# Antibody variants against Candida maltosa POX18

The target is oleate-induced peroxisomal protein POX18 from Candida maltosa: SVEVDGFNASPLFKELHEGLADKSKAEEAVKAVNAVIVITLKNKEGKEQSWVLDLKKAGTLAKVDGAAPKGDVQLILKDVDFVKLANNKVNGQKLFMNGKLKVKGNMMKATAIESVFKKLDPRPKL

The starting antibody Fv, numbered sequentially along each chain: VH: QVQLVQSGAEVKKPGASVKVSCKAFGYTSTFDYVHWVRQAPGQGLEWVGWIFTQYGITNYAQKFQGRVTMTRDTSISTAYMELSRLRSDDTAVYYCARNVDGYYGRLIWGQGTMVTVSS VL: DIQMTQSPSSVSASVGDRVTIACRASESIDNDLNWYQQRPGKAPQLLIYAASNLQSGVPSRFSGSGSGTDFTLTINSLQPEDFATYYCQQVDDVPTTFGGGTKLEIK

Folding the sequences together gives this model.
């Protein structure tokens, strides 16, 4: 399971994981992104959790047990801010300029996450 | 454990420039924000700006735009803040502060650098 | 810019007293609020982050509460080393801004 208790992002990760179960969508996402994106979130209790979005080979989303892998890019931010990003309440540039987003690795690949939300998250953006 | 050590006190005349350094010891990462904050004598704290050290990307408070330049040398874990066209109301202690955990805004602080601007 | 209003500006208290310091933001900052202690001639030291989380090494007599716009720092059973100036800071948006400070003095 990609859901983790205490993280507001869990429903989003569930939708992304289910979307990637569609082979056609997974192949399209791999072709468009061509990167391994590591997402590291911290919730309000201070718990840290990472997920690996492999859009370079496998077309999968997995929860990380243990230390987060390097990936092509790692995005580090608060759980609630990641949900705001996915819901178009804020963009990645604004989070970075406010000092609320760390980007480790290929900065050019960091913007791909918003495209992933658009393609794979069917939830309404209100 | 990270410790920040700043350069020593400076006395400057109006119109001059000052460059303050901030060297990090212990665990360091180039993927952190380094903030600069100043405190005039008997006054509160005022944010000057930040630099994201890996990429050299900066964000300055509007009040300091055009007068402040923040740089870094990642090979020696040191950030710099240069303030030009100094005025007497720039007299303050200048602190560097580093995010320990950037997504919660937790800061650890250097010891401060007193900059005195007097005619 | 988000304005931080801190009250009172000073408070006079005795060792053993309970002291409460308030901080109000001009707009919601969720829980993106820090509290600092500053002794004369020293750098600020973090006490509380994310409104209510106690920084490592800070005594449990310090606590923080609140979310949104209204925040409180409480010191239970004041000790002699607690007489200092206290600042809140919002870290939700740049420019990050600080309250005006509260000077805690011996009665």
């Amino acid at each position: 399971s990609v859901e983790v208790d205490g993280f507001n992002a869990s429903p989003l990760f569930k939708e992304l994981h289910e979307g990637l179960a569609d082979k056609s969508k997974a192949e399209e996402a791999v072709k468009a992104v061509n990167a391994v994106i590591v997402i590291t979130l911290k919730n309000k209790e201070g718990k840290e959790q990472s997920w690996v979005l492999d859009l370079k080979k496998a077309g999968t989303l997995a929860k990380v047990d243990g230390a987060a892998p390097k990936g092509d890019v790692q995005l580090i931010l608060k759980d609630v801010d990641f949900v705001k990003l996915a819901n178009n309440k804020v963009n990645g540039q604004k989070l970075f300029m406010n000092g609320k987003l760390k980007v480790k690795g290929n900065m050019m690949k960091a913007t791909a996450i918003e495209s992933v939300f658009k393609k794979l998250d069917p939830r309404p953006k209100l | 454990q990270v410790q920040l050590v700043q350069s020593g006190a400076e006395v400057k005349k109006p119109g001059a420039s000052v460059k303050v350094s901030c060297k990090a010891f212990g665990y360091t990462s180039t993927f952190d924000y380094v903030h600069w904050v100043r405190q005039a004598p008997g006054q509160g704290l005022e944010w000057v700006g930040w630099i994201f050290t890996q990429y050299g990307i900066t964000n300055y408070a509007q009040k300091f735009q055009g007068r402040v330049t923040m740089t870094r040398d990642t090979s020696i874990s040191t950030a710099y803040m240069e303030l030009s066209r100094l005025r007497s109301d720039d007299t303050a202690v200048y602190y560097c502060a580093r995010n320990v955990d950037g997504y919660y805004g937790r800061l650890i602080w250097g010891q401060g650098t007193m900059v005195t601007v007097s005619s | 810019d988000i304005q931080m209003t801190q009250s009172p500006s000073s408070v006079s208290a005795s060792v053993g007293d309970r002291v409460t310091i308030a901080c109000r933001a001009s707009e919601s900052i969720d829980n993106d609020l820090n509290w600092y202690q500053q002794r004369p001639g020293k750098a600020p030291q973090l006490l509380i982050y994310a409104a209510s989380n106690l920084q490592s090494g800070v005594p449990s007599r310090f606590s923080g509460s609140g979310s949104g716009t209204d925040f409180t720092l409480t010191i239970n059973s004041l000790q002699p080393e607690d007489f200092a100036t206290y600042y809140c800071q919002q870290v939700d948006d740049v420019p990050t801004t600080f309250g005006g400070g509260t000077k805690l003095e011996i009665k």

Nothing here was measured; all structures and outcomes are computed predictions.

## The heavy-chain CDR2 loop

Heavy-chain Phe52 rests against target Phe96. Is the Phe52Tyr variant at least as good as the starting antibody?

Result: Yes, it is predicted to be better, and it becomes the parent sequence. The ring still meets target Phe96, while the added hydroxyl hydrogen-bonds to the backbone of target Val103, which probably explains the gain.

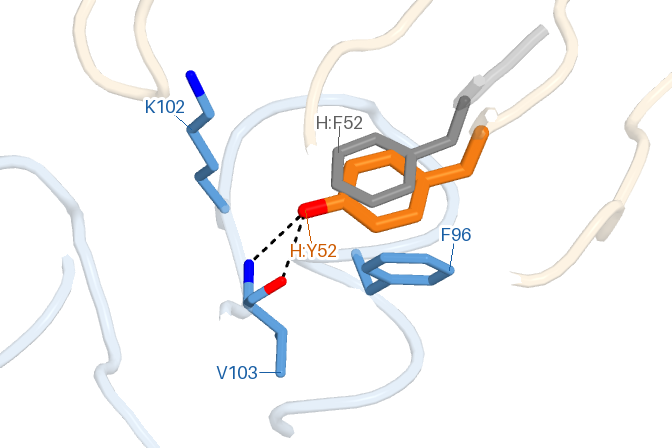
Heavy-chain Phe52Tyr beside target Phe96, Lys102 and Val103, with the old side chain gray, the new one orange and target residues blue. Throughout, dashed lines are the polar contacts of just the one model drawn; the text follows the consensus of the predictions, so the two can differ.

Heavy-chain Tyr55 touches target Met107 and hydrogen-bonds to the backbone of target Gly105. Does Tyr55Val make a better or a worse binder?

Result: A worse one, by prediction, so tyrosine stays. Valine still touches target Met107 but cannot supply the hydrogen bond. Although heavy-chain Gln54 now bonds to target Gly105, that apparently does not make up for the missing ring and hydroxyl.

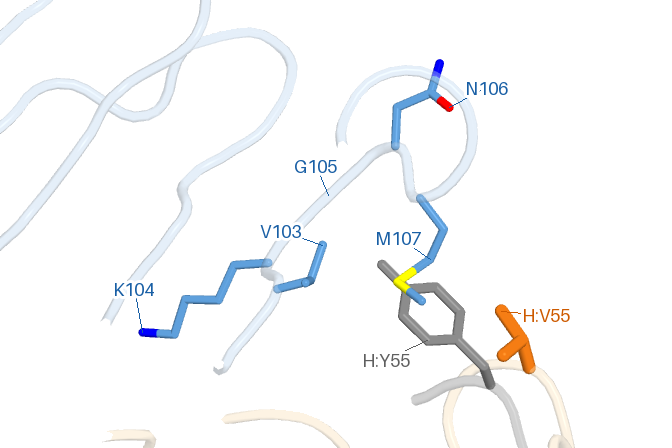
Heavy-chain Tyr55Val near target Gly105 and Met107.

Is heavy-chain Tyr55Phe, at that same contact with target Gly105 and Met107, bad news for binding?

Result: Probably, the model suggests, and the parent sequence stands. The ring lies against target Val103 and Met107 without the backbone bond. Both replacements thus point to a useful hydroxyl.

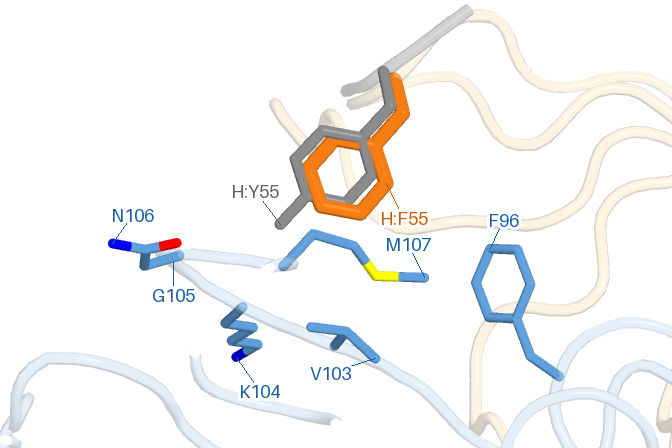
Heavy-chain Tyr55Phe near target Val103, Gly105 and Met107.

## Light-chain CDR3 and the heavy-chain aromatics

Light-chain Asp92 and Asp93 form salt bridges with target Lys100 and Lys94, respectively, and both hydrogen-bond to target Asn98. Heavy-chain Gln54 has no stable partner. With heavy-chain Gln54Glu and light-chain Asp92Tyr/Asp93Glu, would the antibody hold on more firmly?

Result: Yes, a firmer hold is predicted, and all three mutations enter the parent sequence. Light-chain Tyr92 bonds through its backbone to target Lys100, light-chain Glu93 only grazes target Asn98, and heavy-chain Glu54 remains unengaged. With the salt bridges gone, the contacts do not explain the gain, and no single mutation can be credited.

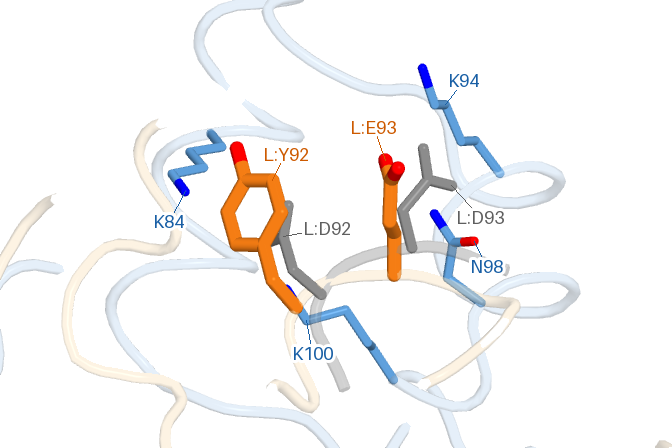
Light-chain Asp92Tyr/Asp93Glu near target Lys94, Asn98 and Lys100.

Light-chain Glu93 now only skims target Asn98. Would the Glu93Asp variant lose grip?

Result: Yes, its modelled grip loosens, so glutamate stays. The shorter aspartate regains a hydrogen bond to target Asn98, leaving the decline unexplained by the contacts.

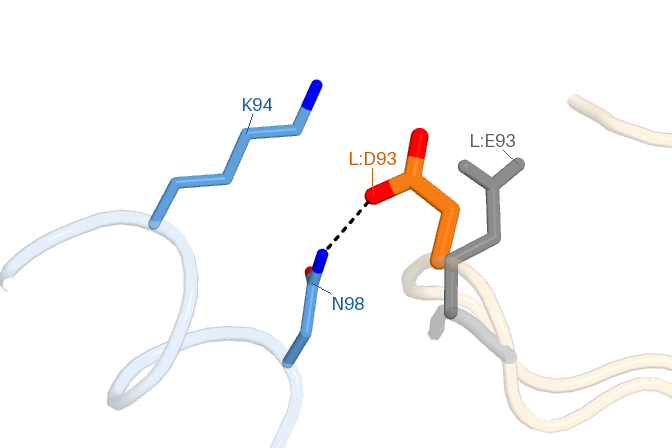
Light-chain Glu93Asp beside target Lys94 and Asn98.

Heavy-chain Tyr33 nestles against target Phe96, Gly99 and Leu101, bonding to the backbones of Phe96 and Leu101. Light-chain Val94 touches target Asn98 and bonds to it through its own backbone, while light-chain Thr96 makes no lasting contact. Does heavy-chain Tyr33Phe with light-chain Val94Asn/Thr96Ser at least match the parent sequence?

Result: No, it is predicted to fall far short and is dropped. Heavy-chain Phe33 keeps some packing but loses the hydrogen bonds, while light-chain Asn94 trades packing against target Asn98 for a bond to the backbone of target Met97. Either loss could contribute.

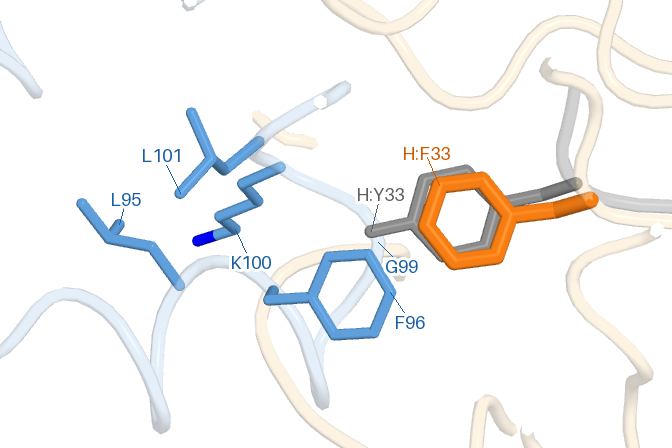
Heavy-chain Tyr33Phe near target Phe96, Gly99 and Leu101.

Heavy-chain Tyr52 contacts target Phe96, Lys102 and Val103, and light-chain Tyr92 and Val94 engage target Lys100 and Asn98, respectively. Does heavy-chain Tyr52Leu with light-chain Tyr92Lys/Val94Asp improve or worsen the binder?

Result: It is computed to be far worse and is set aside. The antibody cannot be placed reliably, so its contacts are unknown. A lysine introduced near target Lys100 may be repelled, but the mutations' effects cannot be separated.

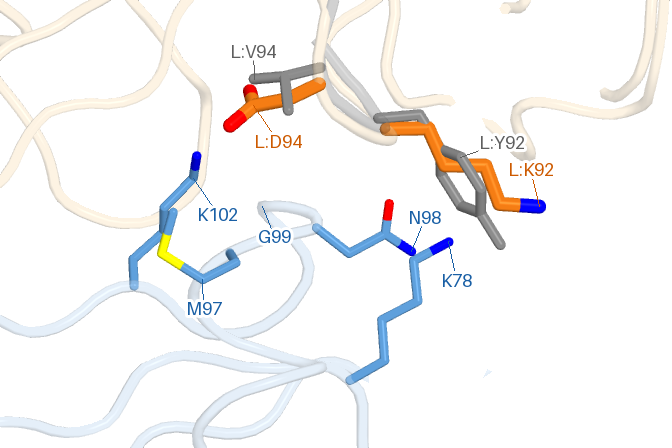
Light-chain Tyr92Lys/Val94Asp with target Met97, Asn98 and Gly99, the parent overlaid on the variant's pose.

Heavy-chain Phe31 leans on target Lys104, while heavy-chain Tyr33 and Tyr55 bond to the target backbone. Is heavy-chain Phe31Ser/Tyr33Phe/Tyr55Phe bad news for binding?

Result: Neither good nor bad, by prediction, and the parent sequence is kept. Both new phenylalanines pack against the target without hydrogen bonds, while the backbone of heavy-chain Ser31 bonds to target Lys102. Heavy-chain Tyr103 and Tyr104 also gain bonds to the target backbone, which may compensate. Losing the hydroxyl of heavy-chain Tyr33 is therefore tolerable in at least one setting.

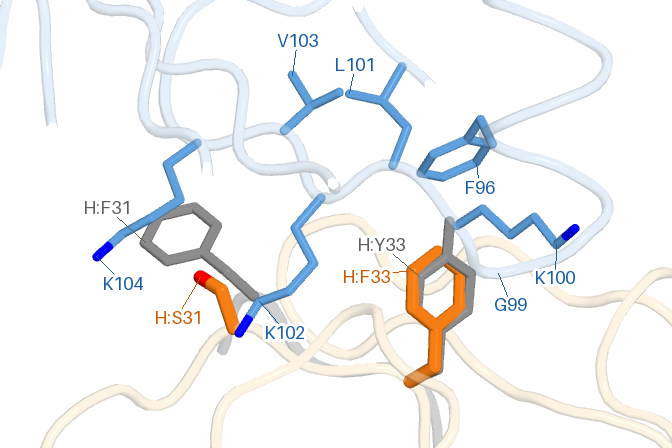
Heavy-chain Phe31Ser/Tyr33Phe near target Phe96, Leu101, Lys102 and Lys104.

## The light chain near target Lys44

Light-chain Asn31 makes only glancing contact with target Lys78. Would Asn31Asp give a firmer hold?

Result: Yes, predicted binding is firmer, and the mutation joins the parent sequence. The aspartate forms a salt bridge with target Lys44. Negative charge probably suits this lysine-rich surface, where light-chain Asp30 and Asp32 also find partners.

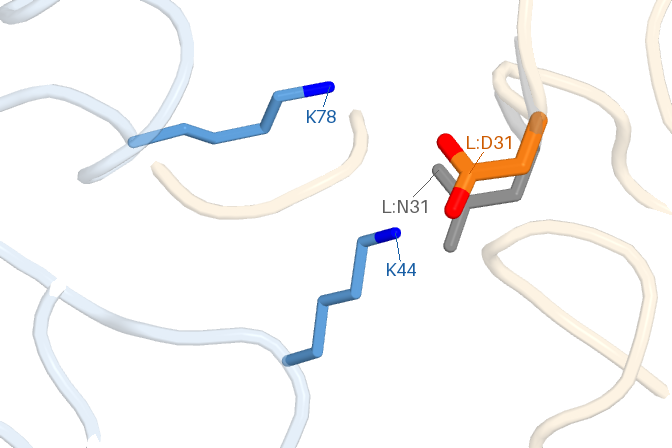
Light-chain Asn31Asp beside target Lys44 and Lys78.

Light-chain Asn53 hydrogen-bonds to the backbone of target Lys44. Would Asn53Thr loosen the grip?

Result: No, the expected grip is about the same, and the mutation is not carried forward. Threonine hardly reaches target Lys44, and the salt bridge from light-chain Asp31 disappears. New contacts from heavy-chain Tyr103 to target Lys42 and Ile76 may offset those losses.

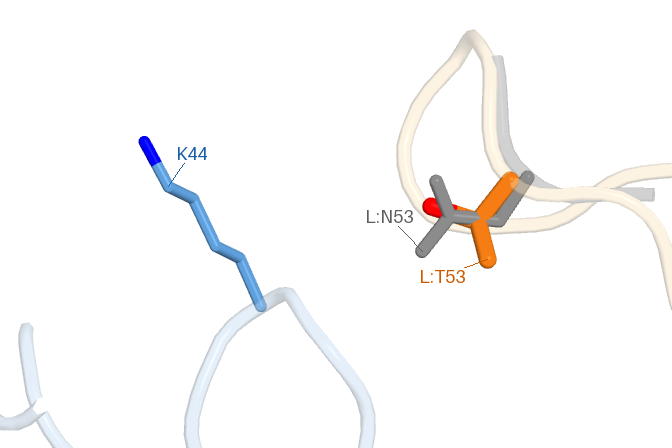
Light-chain Asn53Thr beside target Lys44.

## Heavy-chain CDR2 and the CDR3 loops

Heavy-chain Glu54 just brushes target Val103, Lys104 and Gly105. Is Glu54Trp at least as good as the parent sequence?

Result: Yes, it matches it in the prediction, without replacing it. Tryptophan only skims target Gly105, suggesting that this position offers a large ring little to rest on.

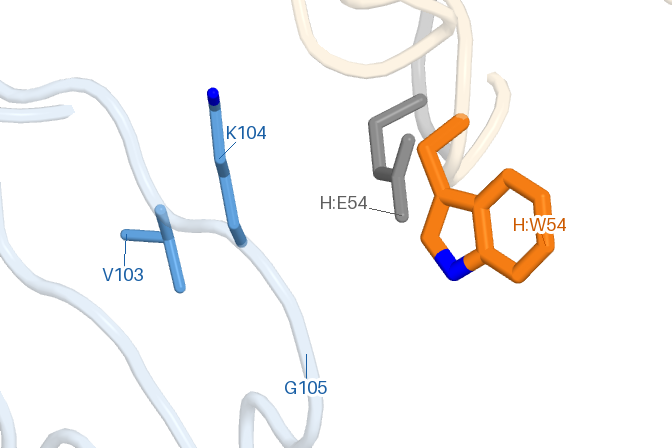
Heavy-chain Glu54Trp near target Val103, Lys104 and Gly105.

Heavy-chain Tyr103 lies against target Lys42, Asn43 and Lys78. Does Tyr103Trp make a better or a worse binder?

Result: Neither; modelled binding is comparable, and tyrosine stays. The larger ring covers target Ile76 to Lys78 and Lys100 to Lys102, apparently exchanging one adequate resting place for another.

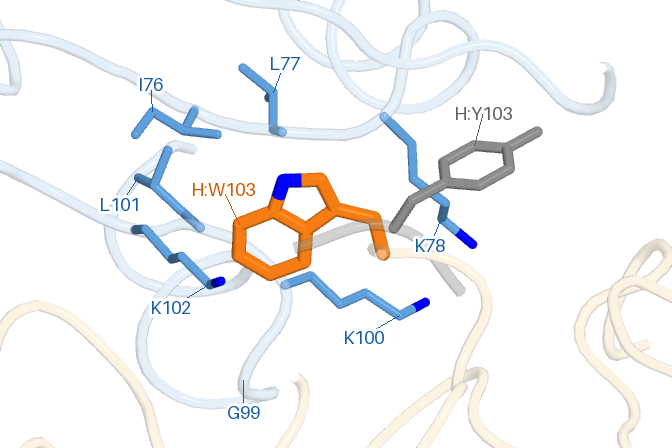
Heavy-chain Tyr103Trp near target Ile76, Lys78, Lys100 and Lys102.

Light-chain Glu93 still scarcely meets target Asn98. With light-chain Asp31 now present, is Glu93Asp bad news?

Result: No, this time it is predicted to be neutral, and glutamate is retained. Aspartate bonds to target Asn98 and also forms a salt bridge with target Lys94. That bridge, absent from the earlier Glu93Asp variant, may account for the difference, though heavy-chain contacts change too.

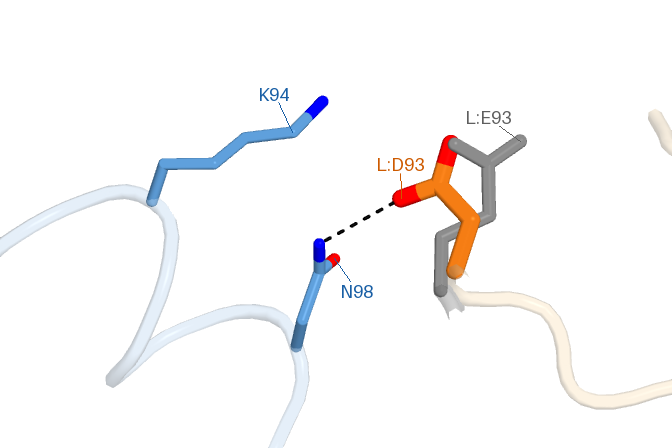
Light-chain Glu93Asp with target Lys94 and Asn98.

## Around the heavy-chain tyrosines

Heavy-chain Tyr33 sits against target Phe96, Gly99 and Leu101, bonded to the target backbone. Would Tyr33Val hold the target more firmly?

Result: No, far less firmly in the model, so it is rejected. The antibody shifts, and valine touches target Phe96 and Met97 without hydrogen bonds. Since phenylalanine is tolerated here in one combination, the aromatic ring probably helps seat the antibody.

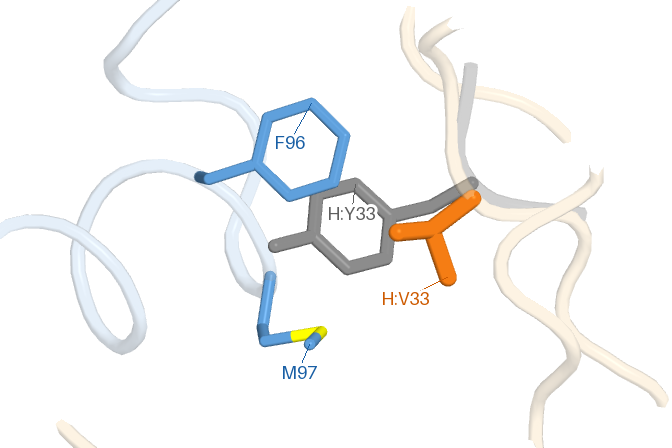
Heavy-chain Tyr33Val with target Phe96 and Met97, the parent overlaid on the variant's pose.

Heavy-chain Asp32 pairs with target Lys102, and heavy-chain Tyr52 contacts target Phe96, Lys102 and Val103. The backbone of light-chain Tyr92 bonds to target Lys100. Would heavy-chain Asp32Glu/Tyr52Val with light-chain Tyr92Asn lose grip?

Result: No, the predicted grip is much the same, and the parent sequence stands. Glutamate preserves the salt bridge, and asparagine keeps the backbone bond. Valine retains only target Phe96, but heavy-chain Phe31 now reaches target Phe96 and Val103, perhaps filling in for the lost ring.

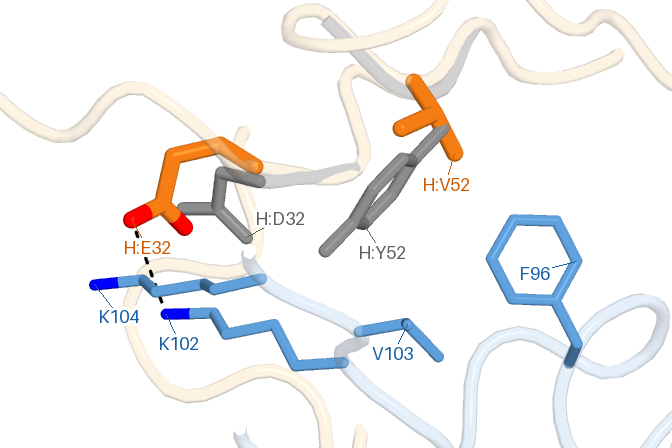
Heavy-chain Asp32Glu/Tyr52Val near target Phe96, Lys102 and Val103.

Heavy-chain Tyr33 engages target Phe96, Gly99 and Leu101, while heavy-chain Tyr103 and Tyr104 together cover target Lys42 to Lys44 and Lys78. Does heavy-chain Tyr33Val/Tyr103Lys/Tyr104Glu at least equal the parent sequence?

Result: No, it falls far short in the prediction and is discarded. No trustworthy pose emerges from which to read contacts. Heavy-chain Tyr33Val is very damaging alone, so the part played by the charged replacements is unclear.

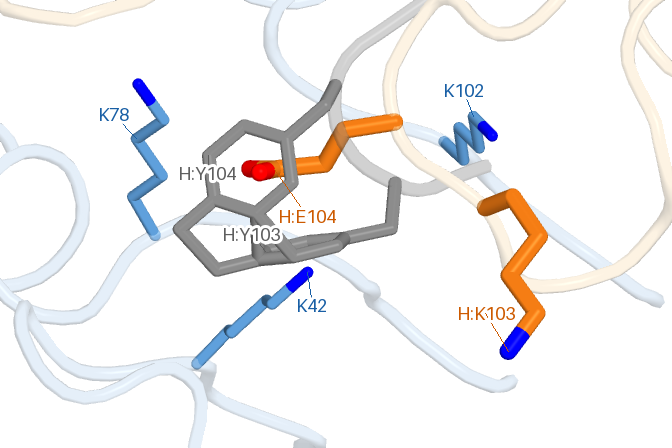
Heavy-chain Tyr103Lys/Tyr104Glu with target Lys42, Lys78 and Lys102, the parent overlaid on the variant's pose.

## The whole interface

The best variant carries heavy-chain Phe52Tyr/Gln54Glu and light-chain Asn31Asp/Asp92Tyr/Asp93Glu. Its interface is modelled with confidence, and it is predicted to bind far better than the starting antibody.

Its sequence: VH: QVQLVQSGAEVKKPGASVKVSCKAFGYTSTFDYVHWVRQAPGQGLEWVGWIYTEYGITNYAQKFQGRVTMTRDTSISTAYMELSRLRSDDTAVYYCARNVDGYYGRLIWGQGTMVTVSS VL: DIQMTQSPSSVSASVGDRVTIACRASESIDDDLNWYQQRPGKAPQLLIYAASNLQSGVPSRFSGSGSGTDFTLTINSLQPEDFATYYCQQVYEVPTTFGGGTKLEIK

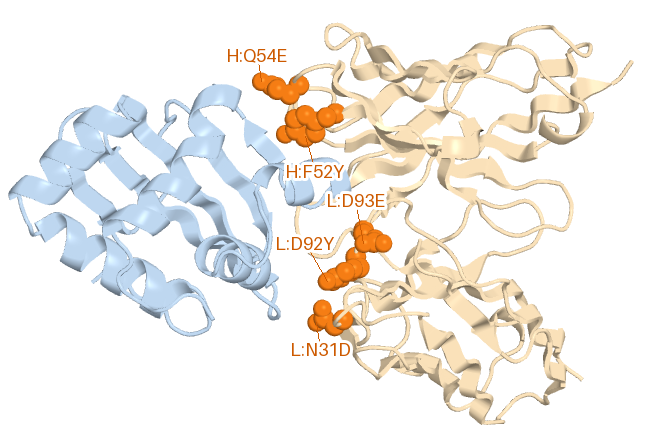
The final complex, with the target pale blue, the antibody pale orange and side chains that differ from the start as orange spheres.

The predictions favor heavy-chain aromatics along the target stretch from Phe96 to Met107. Tyrosines at heavy-chain 33, 52 and 55 combine packing with hydrogen bonds to the target backbone, as does the unvaried heavy-chain Trp50, although some combinations tolerate replacing these tyrosines.

They also favor acidic side chains facing the target's lysines: aspartate at light-chain 31, between the aspartates at 30 and 32, and either acid at heavy-chain 32. Heavy-chain 103 accepts tyrosine or tryptophan, heavy-chain 54 appears permissive, and glutamate is the safer choice at light-chain 93.

They argue against valine at heavy-chain 33 above all, and against valine or, less certainly, phenylalanine alone at heavy-chain 55. Polar replacements for light-chain Val94 and charges at heavy-chain 103 and 104 also call for caution, though they appear only alongside other mutations.